# Interface mutations in a minibinder against a TIGR03085 family protein

The target was a bacterial TIGR03085 family protein, possibly a single domain of it. Its site combined a largely hydrophobic helical surface with arginines and adjoining loops.

Target sequence: MASGPPPYSPLRWLDRVANIHEMFVHHEDVRRAAGGWTPRALDDGTVGALRRLTRFFAPVLMPGVPARVALLETDGAVLARFGTGPGVTVTGAPGELLLFAFGRNDIRVEFSGNAEVVDAVRHAERRF

Starting minibinder, 64 residues: MEFPYTEEEAEEMAEDLSKKMVKLMKKVYKKGGKFTEEERERFRRMVERLYELLLLIEEIEAAQ

Computed backbone of the complex, before any changes:
Amino acid sequence: MASGPPPYSPLRWLDRVANIHEMFVHHEDVRRAAGGWTPRALDDGTVGALRRLTRFFAPVLMPGVPARVALLETDGAVLARFGTGPGVTVTGAPGELLLFAFGRNDIRVEFSGNAEVVDAVRHAERRF
Amino acid sequence: MEFPYTEEEAEEMAEDLSKKMVKLMKKVYKKGGKFTEEERERFRRMVERLYELLLLIEEIEAAQ
Repeated sequence: MASGPPPYSPLRWLDRVANIHEMFVHHEDVRRAAGGWTPRALDDGTVGALRRLTRFFAPVLMPGVPARVALLETDGAVLARFGTGPGVTVTGAPGELLLFAFGRNDIRVEFSGNAEVVDAVRHAERRF
Repeated sequence: MEFPYTEEEAEEMAEDLSKKMVKLMKKVYKKGGKFTEEERERFRRMVERLYELLLLIEEIEAAQ
């Protein structure tokens, strides 16, 4: 029996990456629930991990995006830039931006740009 | 704490790896989105390695 989807489906491989965020977050949530943890390293580490995951994986996940995309944190800091064409800005918390990059739609981000281009960006990451 | 790399080294390695992954994905996308078996396995290893580097960076930071 074949070992999963066809070898030409990059979404199968990206599913493993998509679970990194949830697995990491669940691990840190367990540490907090234990009650003896310190608030610092867990909170800073989680945010840093989400920023790094987003920065390094977003360009990989959207190679055919039909826009020049900027991912911004809510304070305006630029987390990532990639793609070419009409400009689109996606603004949100690092974890929401990571979920956006992985094609999730139930997320809390703000889009700025031409409406048709924004719509194309929202749907592009699901179609690799 | 003994880690195989400094935080700076691990960050640089992750950056280099991400750039290589983007190049591969763009090449595959330009070819119509079909990986060869060798490209698929290489990409899979790159994804796993990138995840490992990012976790290592988190561990280094947590130890400080």

Binder helix 1 ran from target R52, R55 and F56 toward the target loop at P63 and G64. Helix 2 returned across target W13, F57, L53 and A49.

All structures and outcomes described here were predicted, with no affinity measurements behind them. Each variant was built on and compared with the incumbent, the best design up to that point. Mutations always refer to the binder.

## Helix 2 and the far end of helix 1

The first variant combined Y29->T and E48->W. Binder Y29 had rested against target G64, while E48 had grazed target R16. Predicted affinity fell. T29 only brushed target P63 and W48 found no stable partner, suggesting that packing was lost without compensation.

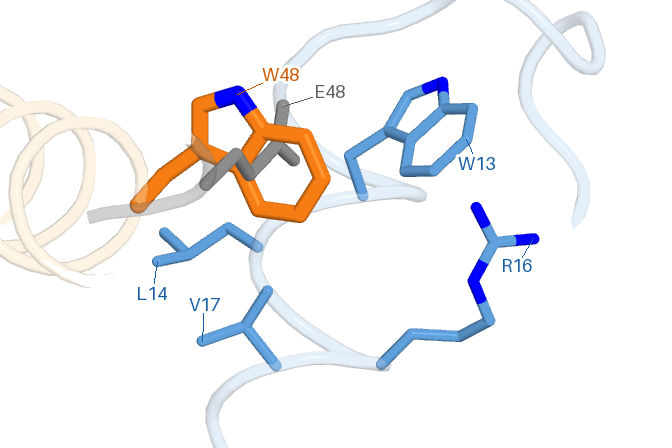
E48->W near target W13, L14, R16 and V17, with the old side chain gray, the new one orange and target residues blue. The close-ups each come from a single predicted structure, whose polar contacts are dashed; a bond that most other predictions lack is treated as absent in the text.

Y51->M and E58->D replaced a tyrosine lying on target I20 and a glutamate that formed a salt bridge with target R52 and a hydrogen bond to the target A49 backbone. The pair was predicted to be severely damaging, and no reliable complex emerged. The shorter aspartate may have fallen short of those partners, although neither mutation was isolated.

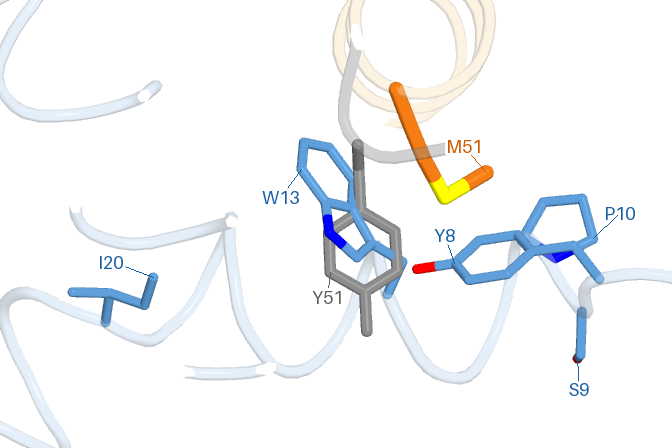
Y51->M shown with target P10, W13 and I20.

In F43->L with R44->D, the original phenylalanine had packed against target L14 and V60, and the arginine had skimmed target W13. Predicted affinity fell sharply, and the binder could not be placed with confidence. Reduced hydrophobic bulk or the charge reversal could have been responsible.

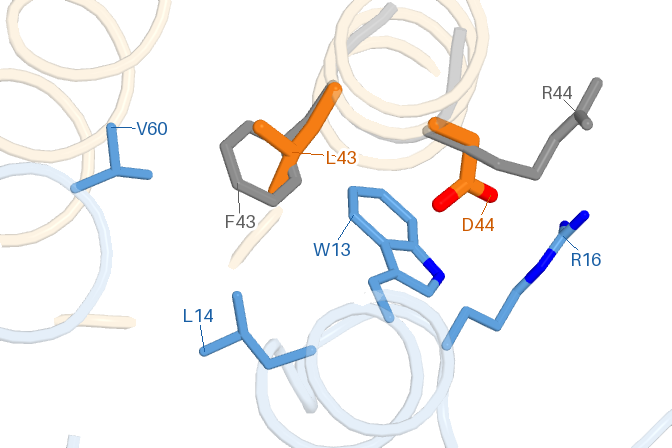
F43->L and R44->D overlaid on the earlier pose, with target W13, L14 and V60.

Y29->H, made alone, changed the ring that lay against target G64. It was predicted to be advantageous, and this variant became the incumbent. The binder shifted, and H29 contacted both target P63 and G64. Target R127 also gained packing from binder M25 and a backbone hydrogen bond from binder G33. A smaller but still flat ring probably let this end settle against the target loops.

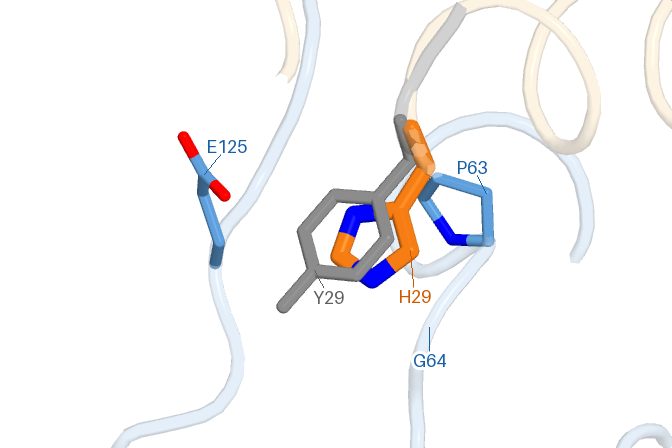
Y29->H near target P63, G64 and E125, with the old binder overlaid on the new pose.

## The connecting loop and the faces of both helices

F35->Y added a hydroxyl to a binder loop residue that had no persistent target contact in the incumbent. The mutation was expected to reduce affinity greatly. No dependable binding mode was found, and the contacts did not explain why.

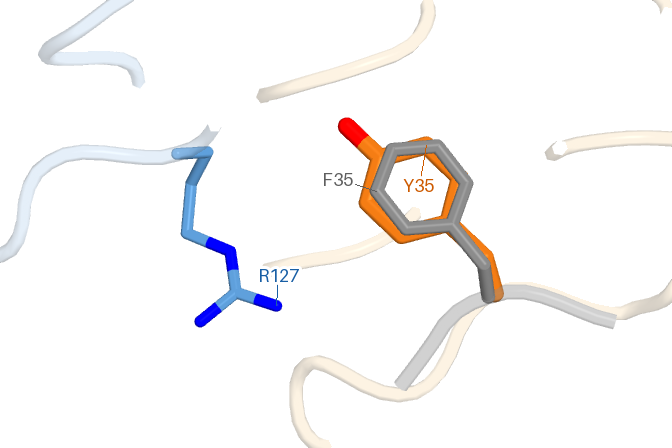
F35->Y overlaid on the earlier pose, with target R127.

L54->Q was paired with E59->D. Binder L54 had nestled among target R52, L53 and F56, whereas E59 had no steady partner. Predicted affinity dropped steeply, leaving the binder's placement uncertain. A polar amide in a hydrophobic contact seemed the likelier cause, though the aspartate could also have weakened the helix.

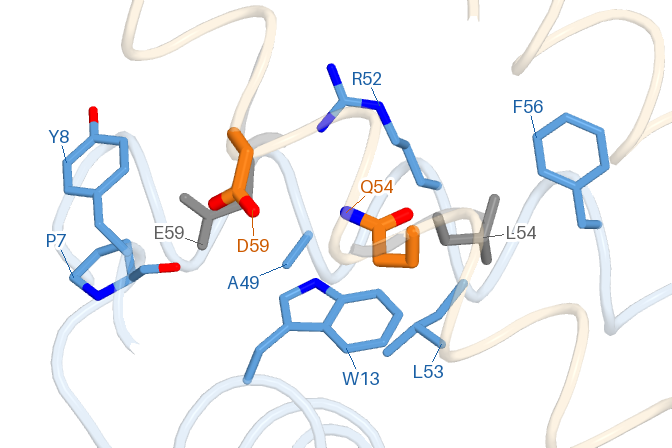
L54->Q and E59->D overlaid on the earlier pose, with target R52, L53 and F56.

E11->R reversed the charge of a residue in marginal contact with target F56. This was predicted to be highly damaging, and gave no trustworthy complex. Repulsion from nearby target R52 and R55 was a plausible reason.

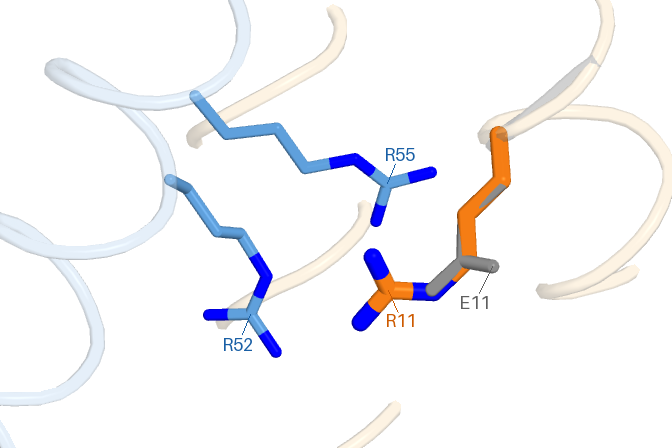
E11->R overlaid on the earlier pose, with target R52 and R55.

The next variant carried V47->T and Y51->F. In the incumbent, V47 touched target F57 and F128, and Y51 touched target V17. A large fall in predicted affinity followed. The binder moved so that F51 met target W13, A49 and L53, while T47 only grazed target V17. Despite some new packing elsewhere, binder A14 and E15 left target F56, and the salt bridge to target R55 broke. The gains apparently could not offset these helix 1 losses.

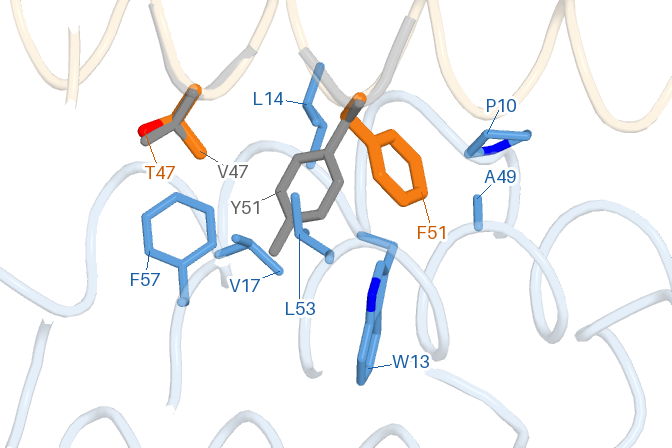
Y51->F and V47->T near target W13, V17, A49 and L53, with the old binder overlaid on the new pose.

Y51->V, by itself, shortened the side chain resting on target V17. Predicted affinity fell. Valine still reached that residue in a shifted pose, so the contacts offered little explanation, although its short, branched shape may have suited this helical position poorly.

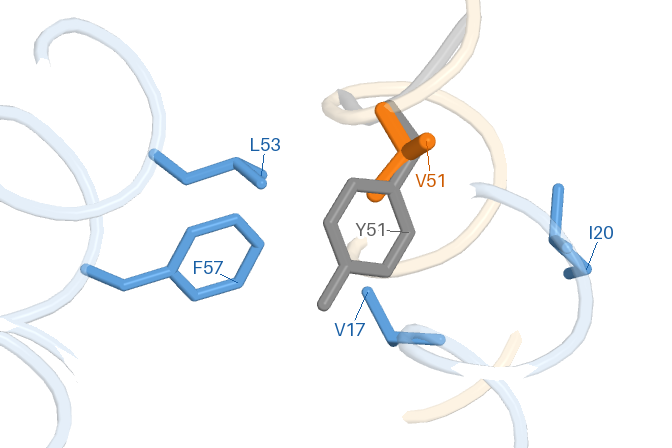
Y51->V near target V17, I20, L53 and F57, with the old binder overlaid on the new pose.

M21->W and K26->V altered a methionine packed against target V60 and a lysine just reaching target P63. Together they were expected to reduce affinity substantially, and the model settled on no clear arrangement. Tryptophan may have crowded the interface, or valine may have destabilized helix 1.

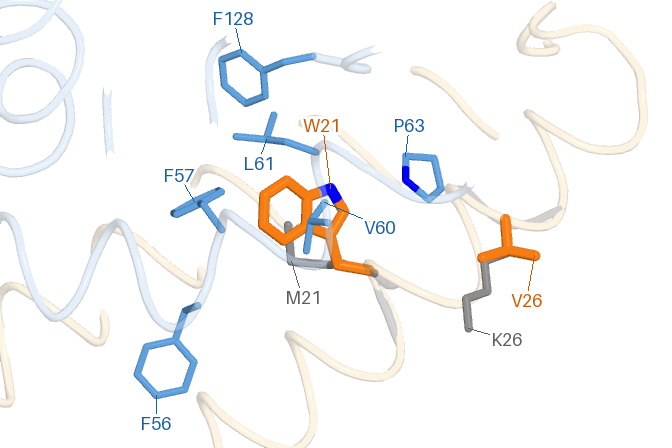
M21->W and K26->V overlaid on the earlier pose, with target F57, V60 and P63.

F35->I and L54->N changed the unengaged loop residue and the leucine lying against target R52, L53 and F56. The combination was predicted to be very damaging. N54 hydrogen-bonded to target R52 and retained target L53, but no longer packed against target F56. The repositioned binder gained some packing elsewhere but lost its salt bridge to target R55 and its hydrogen bond to target R127. As with glutamine, the result suggested that binder position 54 needed a nonpolar side chain.

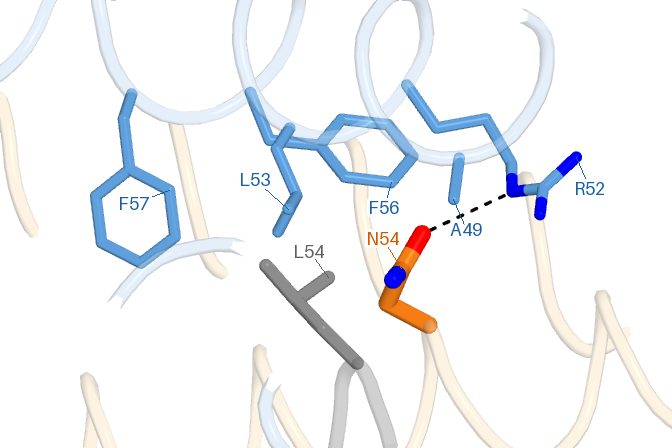
L54->N shown with target R52, L53 and F56.

## Helix 1 beside target R55 and F56

E15->W was combined with H29->K. Binder E15 had paired with target R55 and lain against target F56, while H29 had covered target P63 and G64. Predicted affinity fell heavily, with no credible docking. Loss of the salt bridge, the histidine ring or both might account for this.

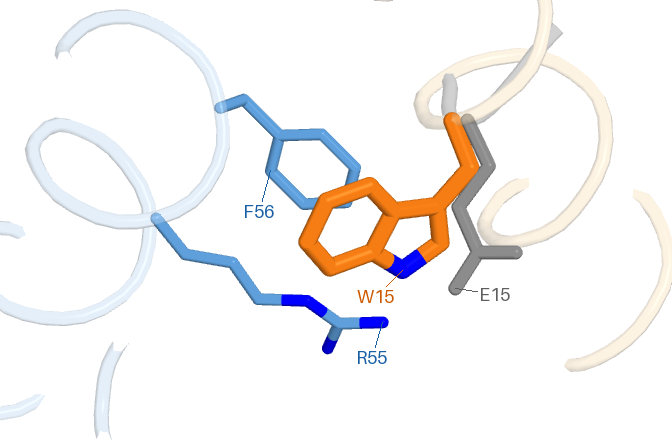
E15->W overlaid on the earlier pose, with target R55 and F56.

E15->R changed only the glutamate paired with target R55. It was predicted to be severely damaging, and the binding geometry became unresolved. Turning attraction into repulsion probably disrupted this part of the interface.

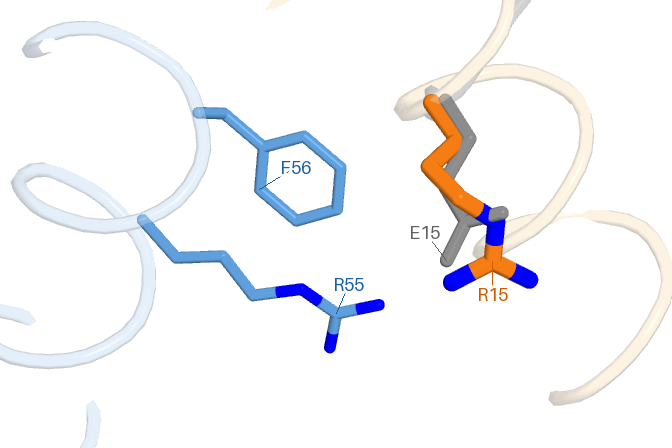
E15->R overlaid on the earlier pose, beside target R55 and F56.

S18->T and L55->F replaced a serine hydrogen-bonded to the target F56 backbone and a leucine touching target W13. The pair was predicted to be tolerated, with essentially unchanged affinity, and was not carried forward. T18 exchanged the hydrogen bond for packing against target F56, and F55 reached target I20. Binder G33 lost its bond to target R127, and binder L54 left target L53, so gains and losses may have cancelled.

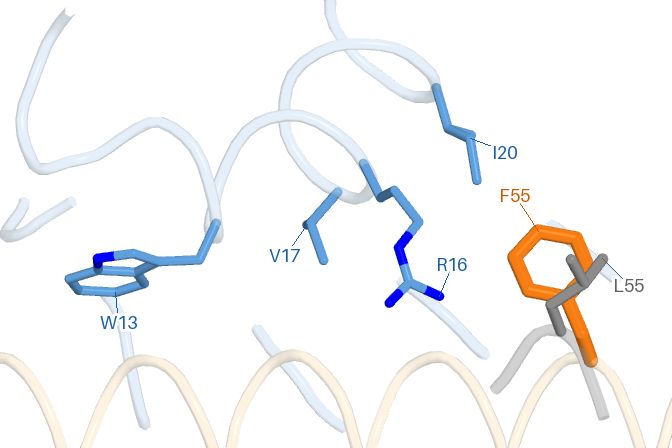
L55->F shown with target W13, R16, V17 and I20.

## Both helices around target R52

R44->Q and E58->Q neutralized an arginine without a stable partner and a glutamate that, in the incumbent, packed against target A49. Predicted affinity rose, and both mutations joined H29 in the new incumbent. After a shift in pose, Q44 lightly touched target W13, and Q58 brushed target G45, A49 and R52. Such faint contacts did not explain the gain.

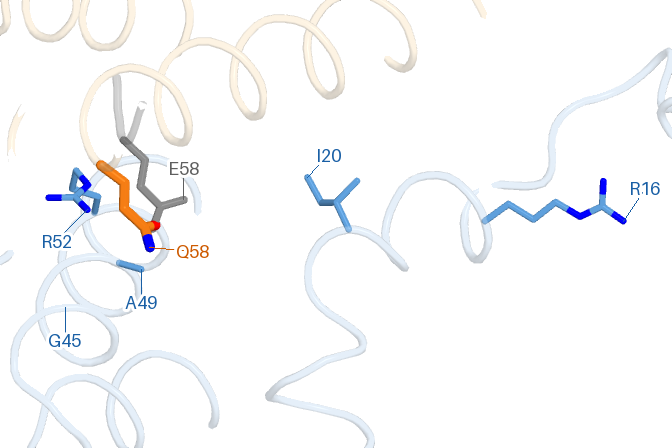
E58->Q shown with target G45, A49 and R52.

E11->A and A14->R both lay beside target F56, which E11 had grazed and A14 had packed against. The variant was expected to reduce affinity markedly and yielded no convincing complex. Arginine was possibly too large for the alanine's space, and it added positive charge near target R52 and R55.

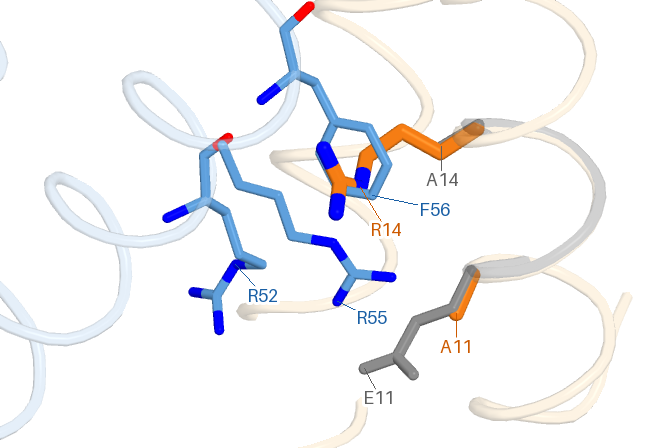
A14->R and E11->A overlaid on the earlier pose, with target R52, R55 and F56.

E11->Y and Y51->M replaced the glutamate at the edge of target F56 and a tyrosine that by then had no lasting target contact. The pair was expected to enhance affinity and was retained. In the adjusted pose, Y11 packed against target R52, R55 and F56, and M51 against target L53 and F57. Binder Q58 gained hydrogen bonds to target R52 and the target G45 backbone. An aromatic ring can lie flat against arginines, and flexible methionine can fit between hydrophobic side chains, so either mutation may have contributed. The earlier result with Y51->M perhaps reflected its partner, E58->D, or the different background.

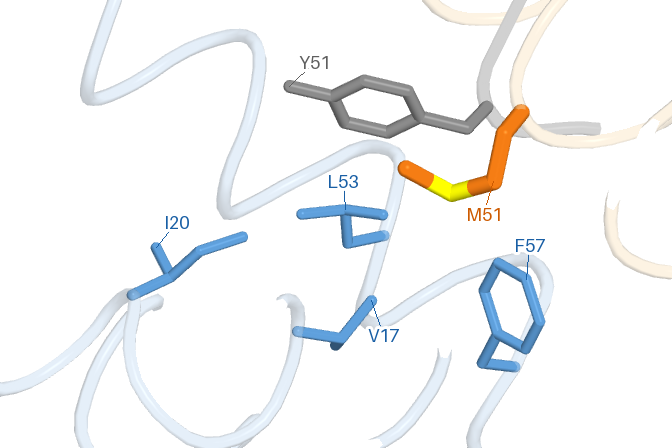
Y51->M shown with target V17, I20, L53 and F57.

## The complete interface

The best design carried E11->Y, Y29->H, R44->Q, Y51->M and E58->Q. Its predicted binding was far better than that of the starting design, and its interface was modelled with confidence.

Final sequence: MEFPYTEEEAYEMAEDLSKKMVKLMKKVHKKGGKFTEEERERFQRMVERLMELLLLIQEIEAAQ

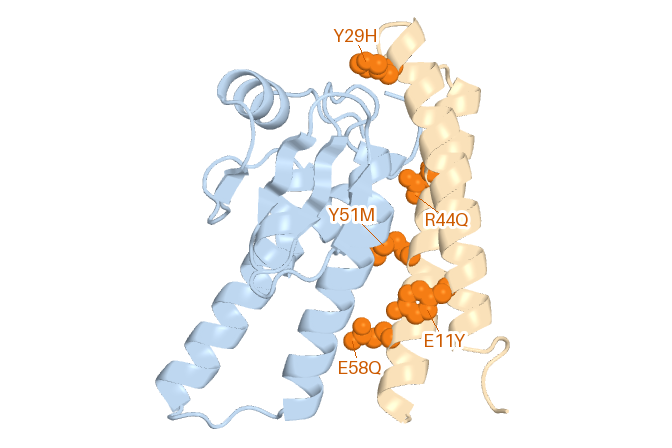
The final complex, with the target pale blue, the binder pale orange and side chains that differ from the start as orange spheres.

The predictions favored a nonpolar core, with binder M21, V22, F43, V47, L50, M51 and L54 covering target L53, F56, F57 and V60, and a small A14 beside target F56. Around target R52 and R55, they favored an aromatic residue at binder position 11, an acid at 15 and glutamine at 58, with E61 supplying another salt bridge. Histidine at binder position 29 suited the target loop at P63 and G64, and was the only gain traced to a single mutation.

The predictions disfavored arginine at binder position 11 or 15, tyrosine at 35 and valine at 51. Paired mutations argued, less directly, against polar residues at 47 and 54, bulkier ones at 14 and 21, and aspartate at 58.